Designing a minibinder for a DUF4258 domain-containing protein

The binder covers a surface of strands, flanked by helices and loops, on a DUF4258 domain-containing protein from Burkholderiaceae. This surface mixes hydrophobic, polar and charged side chains.

Target sequence: MTTNRDWEALIHKIAQGGGRVEFTDHAWKQMDARDISSSMAMDTLRNGRIIRPPQVNDATGETKCRMEHYCAGEEVRVVVAVTGTGANTAVVITAFTTSE

Starting binder sequence: MSEKILEKYKELLELVKEKFEKEKSSLSEEKIKRFQKIFESLEKAAEEGKRELIENSWFDLMDMVDLLSDEDYDEIMNMAVEVEELIDEEEKQ

Modelled complex:
């Protein structure tokens, strides 16, 4: 059974230099519109927590995770996808902030 | 859960439905079936009115709207962020 902590650790490892982080064109567009820098997103992937259960898509092998981190006065949330627990690449699908 | 969250979530679902109907003719039968299956689960979350179900629907929403044009995806997901903002406001009270 893969737990939130297991997915969290995988994403931390990838973002901290153990792999590659890619951003979709849509992620770039959304981040630009919301004034979220790539360093804010990377900080969230490196140091964030997974609170909501990840979604495993058995048909595609993709697992979507939502990483959350307080950064620069805002709660930053990054949706990222990996392909299985042995993934070397994490793909950022979108990011957004919610203010207090 | 406050009525504001449920009302905004229902507005979100109406927007999704509107966009789906607009793009339906350009979607394959398989994509239409996938959209309808996911949409029914989101409607159930709204009907039950439980915050946990609405929060957990985020990924299903993304999978569903990914079938639509980028323009419609953006509009829908901007409203989805508004729902998240309302949820966060309630948690801080």
């Amino acid at each position: 059974m893969t737990t939130n902590r297991d997915w969290e650790a995988l994403i931390h490892k990838i973002a901290q230099g153990g792999g590659r982080v890619e951003f979709t064109d849509h992620a770039w567009k959304q981040m630009d519109a919301r004034d979220i820098s790539s360093s804010m997103a990377m900080d969230t992937l490196r140091n964030g927590r997974i609170i909501r259960p990840p979604q495993v898509n058995d048909a595609t092998g993709e697992t979507k995770c939502r990483m959350e981190h307080y950064c620069a006065g805002e709660e930053v949330r990054v949706v990222v996808a990996v392909t299985g627990t042995g993934a070397n690449t994490a793909v950022v699908i979108t990011a957004f902030t919610t203010s207090e | 859960m406050s009525e504001k969250i449920l009302e905004k979530y229902k507005e979100l679902l109406e927007l999704v439905k509107e966009k789906f109907e607009k793009e339906k003719s350009s979607l394959s039968e398989e994509k239409i079936k996938r959209f309808q299956k996911i949409f029914e689960s989101l409607e159930k979350a709204a009907e039950e009115g439980k915050r946990e179900l609405i929060e957990n629907s985020w990924f299903d929403l993304m999978d569903m709207v990914d079938l639509l044009s980028d323009e419609d995806y953006d509009e829908i997901m901007n409203m989805a962020v508004e729902v998240e903002e309302l949820i966060d406001e309630e948690e801080k009270q």

The 93-residue binder meets the target through its third and fourth helices. Each trial makes one or more substitutions in the template, meaning the best design so far. All structures are predicted, and every binding outcome is computed from them rather than measured.

1. Q: How, does E84F change binding? A: It sharply erodes predicted binding. In helix 4, binder E84 forms salt bridges with target R52, R66 and R77 and rests against target F96. Phenylalanine cannot balance those positive charges, which may be why the variant cannot be reliably placed on the target.

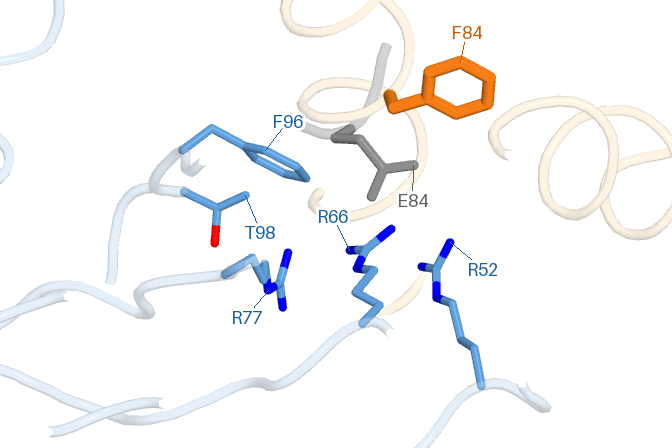
E84F, with the old side chain gray, the new one orange, and target R52, R66, R77, F96 and T98 blue. Throughout, dashed lines are the polar contacts of just the one model drawn; some don't hold up in repeat predictions, and the text doesn't count them.

2. Q: Should K92R go into the affinity-maturation round? A: It is optional; predicted binding seems unaffected. Binder K92, at the end of helix 4, grazes target S99 and E100. Arginine keeps the charge and lies against target E100, but neither this nor added contacts from binder W58 and D70 brings a clear benefit. The template keeps K92.

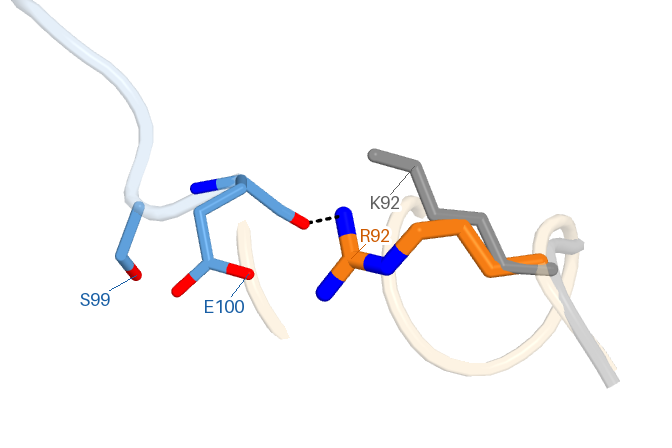
K92R near target S99 and E100, with the old binder overlaid on the new pose.

3. Q: True or false: compared with the template, D66K changes binding very little. A: False; predicted binding deteriorates. Binder D66, in the loop between helices 3 and 4, has no steady partner on the target, yet reversing its charge leaves the binder's placement uncertain. Direct contacts do not explain this.

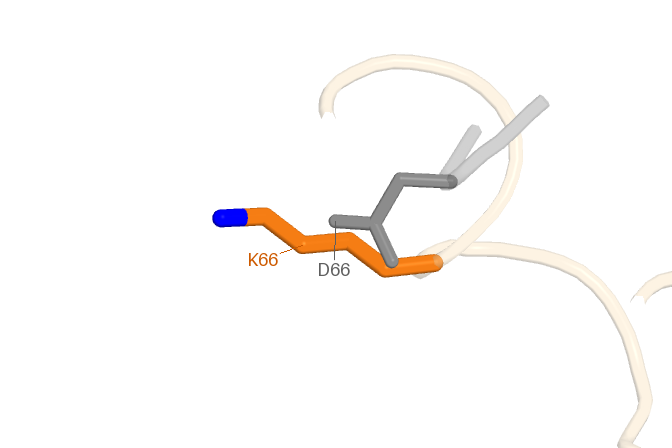
D66K, with no target residue near enough to be drawn.

4. Q: Is the F59W variant a stronger binder than the template? A: No, it is predicted to be about equivalent. Binder F59, in helix 3, lies against target Q55, K64, C65, R66 and V79. Tryptophan keeps these contacts and adds a hydrogen bond to the backbone of target P53. The site appears to accept either aromatic side chain, and F59 stays.

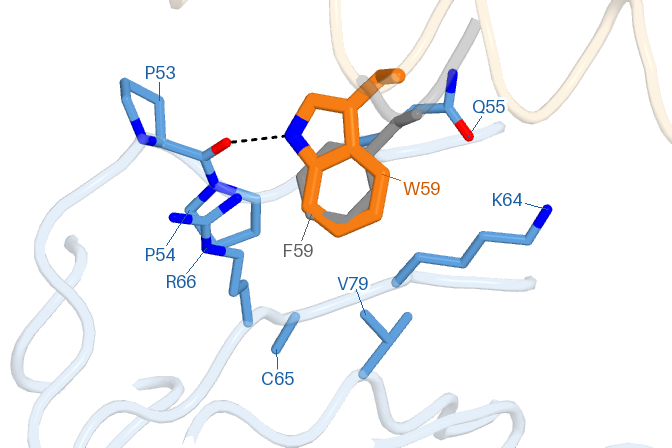
F59W among target P53, Q55, K64, C65, R66 and V79.

5. Q: Does the N56Q variant lose affinity for the target? A: No, it gains predicted affinity. Binder N56, in helix 3, only brushes target P53. Glutamine hydrogen-bonds to that residue's backbone, probably thanks to the reach of an extra methylene. Elsewhere, binder M62 and V65 pick up target T94 and H26 respectively, while binder F59 leaves target C65. N56Q enters the template.

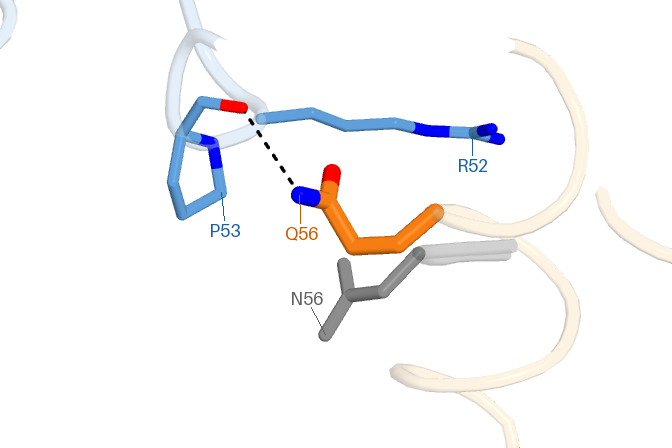
N56Q beside target R52 and P53.

6. Q: What does F59A + D63S do to binding? A: It greatly weakens predicted binding. In helix 3, binder F59 touches target Q55 and K64, and binder D63 forms a salt bridge with that lysine. Without the ring and the charge, no dependable bound arrangement emerges. This trial cannot divide the blame between the substitutions.

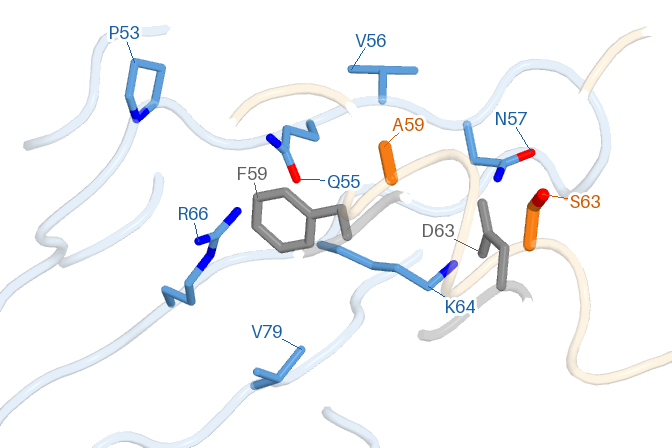
F59A + D63S near target Q55, K64, R66 and V79.

7. Q: Should F59N go forward into affinity maturation? A: No; it seems to undermine predicted binding severely. A small polar amide replaces the ring that meets target Q55 and K64, and the binder finds no convincing position. Since tryptophan is tolerated, binder position 59 probably needs a broad hydrophobic surface.

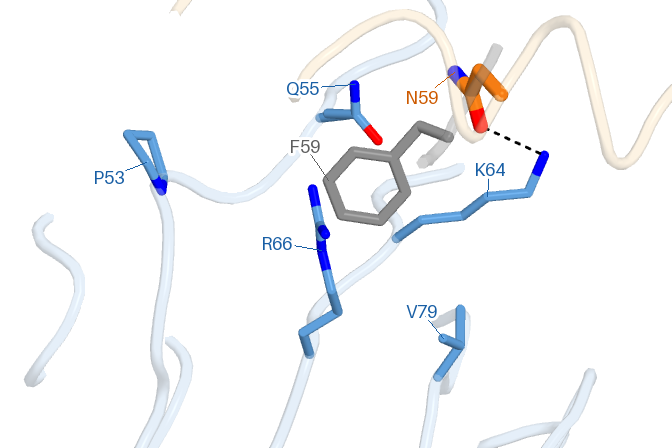
F59N near target P53, Q55, K64, R66 and V79.

8. Q: True or false: M62F makes little difference to binding. A: False; modelled binding improves. Binder M62, in helix 3, sits against target V79, I93 and T94, and so does phenylalanine. Its larger, more rigid ring may fill this mostly nonpolar patch better. Among other shifts, binder D60 and D66 gain hydrogen bonds to target Q55 and H26 respectively. M62F joins the template.

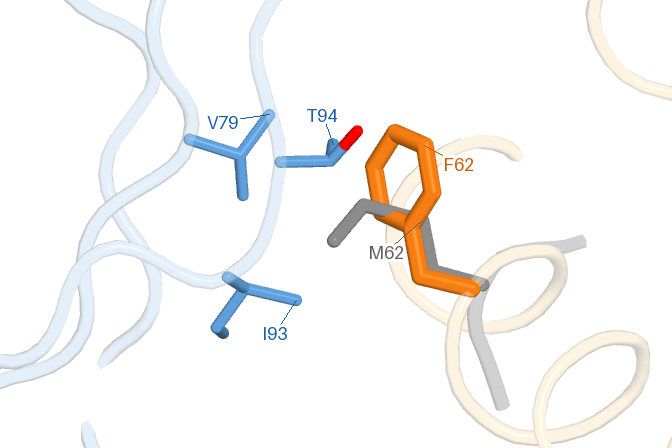
M62F with target V79, I93 and T94.

9. Q: Does the N78D variant bind more strongly than the template? A: Yes, it is predicted to be stronger. Binder N78, in helix 4, hydrogen-bonds to target R34. Aspartate, similar in size but negative, turns that contact into a salt bridge. This likely explains the gain, although contacts elsewhere also change. N78D is carried forward.

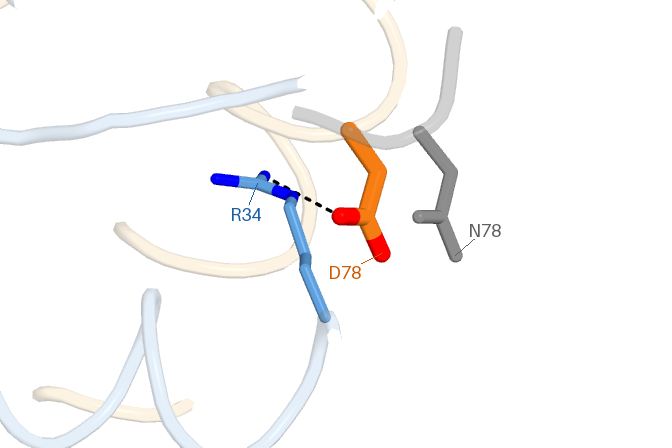
N78D beside target R34.

10. Q: Does the W58F variant lose affinity? A: Yes, much predicted affinity is lost. Binder W58, in helix 3, leans on target V79 and F96, whereas phenylalanine merely skims target R66. Binder F62 also loses touch with target I93. The smaller ring apparently cannot span this hydrophobic surface, so W58 stays.

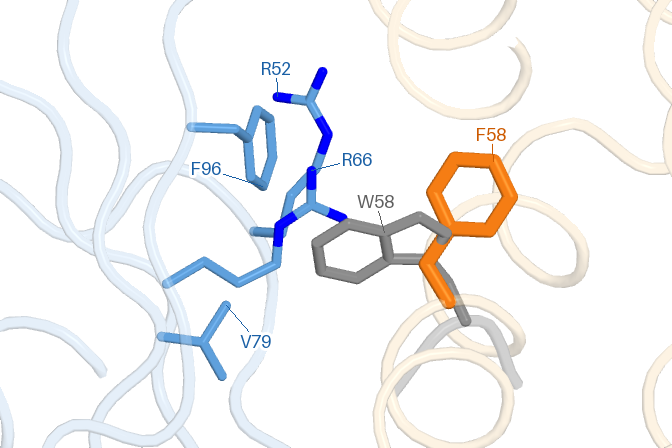
W58F among target R52, R66, V79 and F96.

11. Q: Briefly, how does E55R alter binding? A: It erodes computed binding heavily. Binder E55, in helix 3, lies along target R52. Arginine keeps that contact and adds a backbone hydrogen bond, but it brings positive charges close together. Repulsion probably outweighs the new bond.

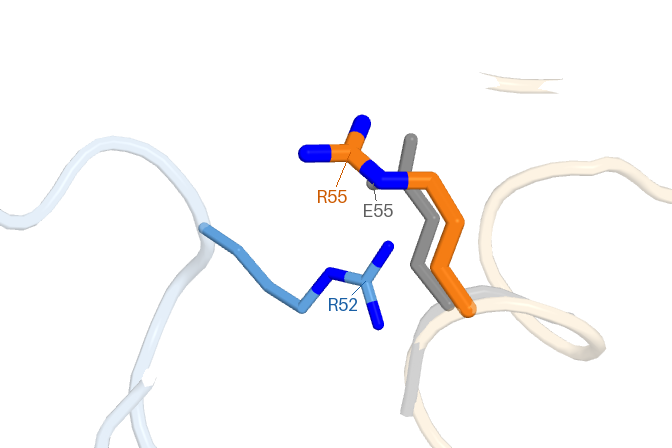
E55R beside target R52.

12. Q: Does E84M belong in the affinity-maturation round? A: No; it is expected to undermine binding badly. Methionine preserves the contact of binder E84 with target F96 but gives up its salt bridges to target R52 and R66. Binder D88 and E91 pair with target R52 instead, without making up the loss. Together with E84F, this suggests that nonpolar contact cannot replace negative charge here.

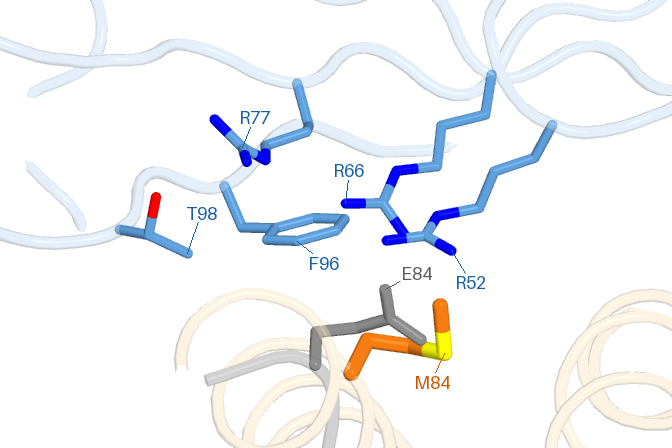
E84M among target R52, R66, R77, F96 and T98.

13. Q: True or false: F62K leaves binding nearly unchanged. A: False; predicted binding deteriorates steeply. Binder F62 nestles against target K64, V79, I93 and T94, while the lysine variant yields no trustworthy model of the complex. Burying a positive charge on a nonpolar patch, next to a target lysine, is presumably costly.

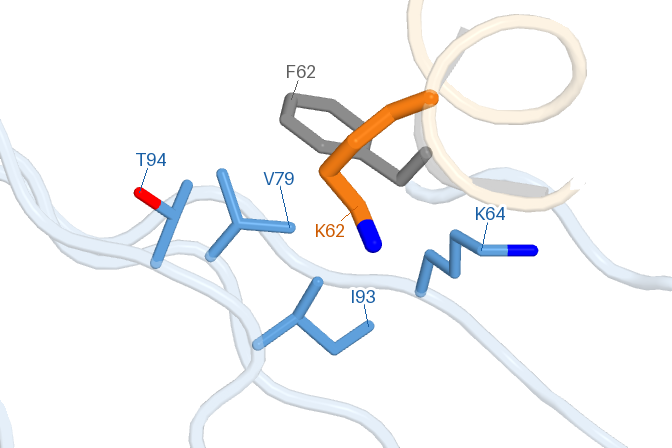
F62K overlaid on the earlier design's pose, with target K64, V79, I93 and T94.

14. Q: Is the F62H variant a stronger binder than the template? A: No, it is predicted to be far weaker. Histidine still reaches target I93 and T94 but lacks phenylalanine's contacts with target K64 and V79. A ring alone seems insufficient: the side chains tried at binder position 62 point to a need for hydrophobic bulk. F62 remains.

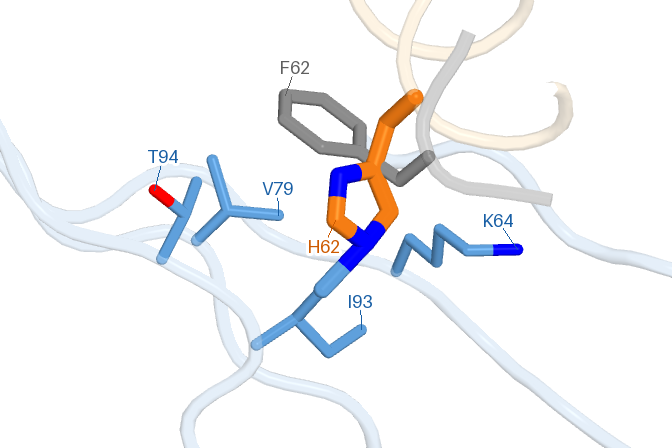
F62H with target K64, V79, I93 and T94.

15. Q: Does the D60T + E89K variant lose affinity? A: No, it gains computed affinity. Binder D60, in helix 3, hydrogen-bonds to target Q55, which threonine only grazes. Binder position 89, in helix 4, makes no lasting target contact before or after. The contacts do not explain the gain, and neither substitution can be credited alone. Both enter the template.

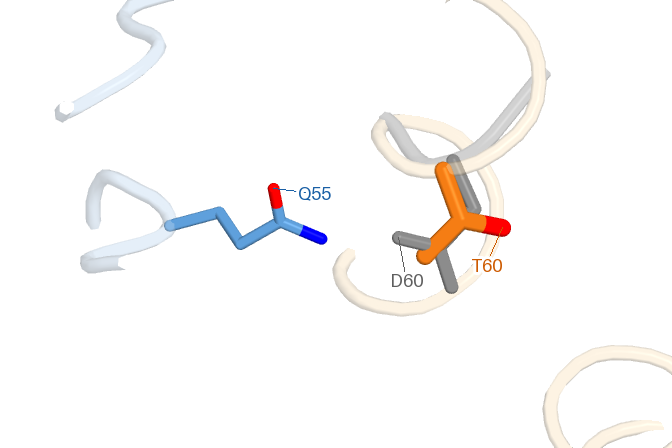
D60T beside target Q55.

16. Q: How does D66K change binding in the present template? A: It erodes predicted binding sharply. Neither side chain at this loop position holds a steady target contact. Elsewhere, binder V65, E85 and D88 lose contacts with target H26, T98 and R66 respectively, though others form, including a salt bridge from binder D70 to target K29. As in trial 3, the effect may be indirect, perhaps through adding positive charge near a basic surface. D66 stays.

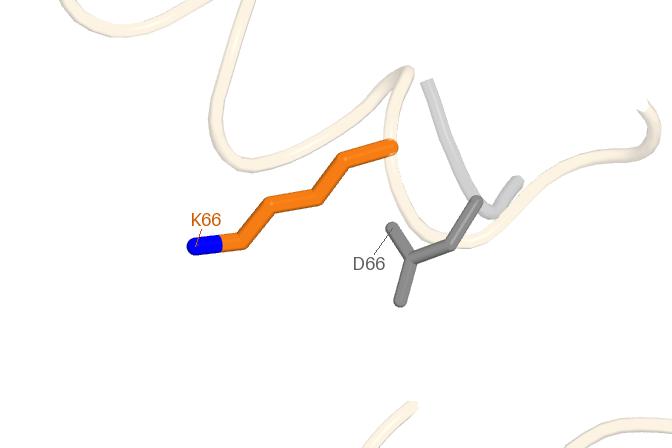
D66K, with no target residue within drawing range.

The best design carries N56Q + D60T + M62F + N78D + E89K. It is predicted to bind far better than the starting binder, and its interface is modelled with confidence.

Final binder sequence: MSEKILEKYKELLELVKEKFEKEKSSLSEEKIKRFQKIFESLEKAAEEGKRELIEQSWFTLFDMVDLLSDEDYDEIMDMAVEVEELIDKEEKQ

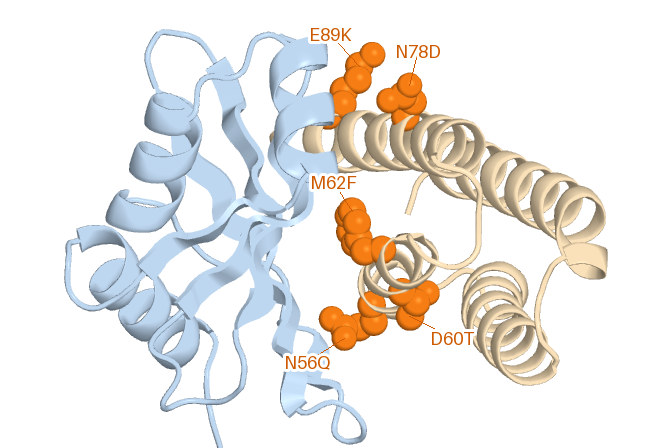
The final complex, with the target pale blue, the binder pale orange and side chains that differ from the start as orange spheres.

The predictions favor a binder with an aromatic center and acidic groups around it. In helix 3, they favor tryptophan at 58 against target V79 and F96, phenylalanine or tryptophan at 59 against target Q55 and K64, and phenylalanine at 62 over target V79, I93 and T94. Glutamine at binder position 56 reaches the backbone of target P53.

Acidic side chains are favored at binder position 55 beside target R52, at 78 opposite target R34, and at 84 against target R52 and R66. Binder D63, D74 and D88 also form salt bridges in the final model, though none is tested alone.

The predictions argue against smaller or more polar replacements for the binder's aromatic residues at 58, 59 and 62, against hydrophobic replacements at 84, and against positive charge at 55 or 66, even though binder position 66 has no steady target contact in the final design.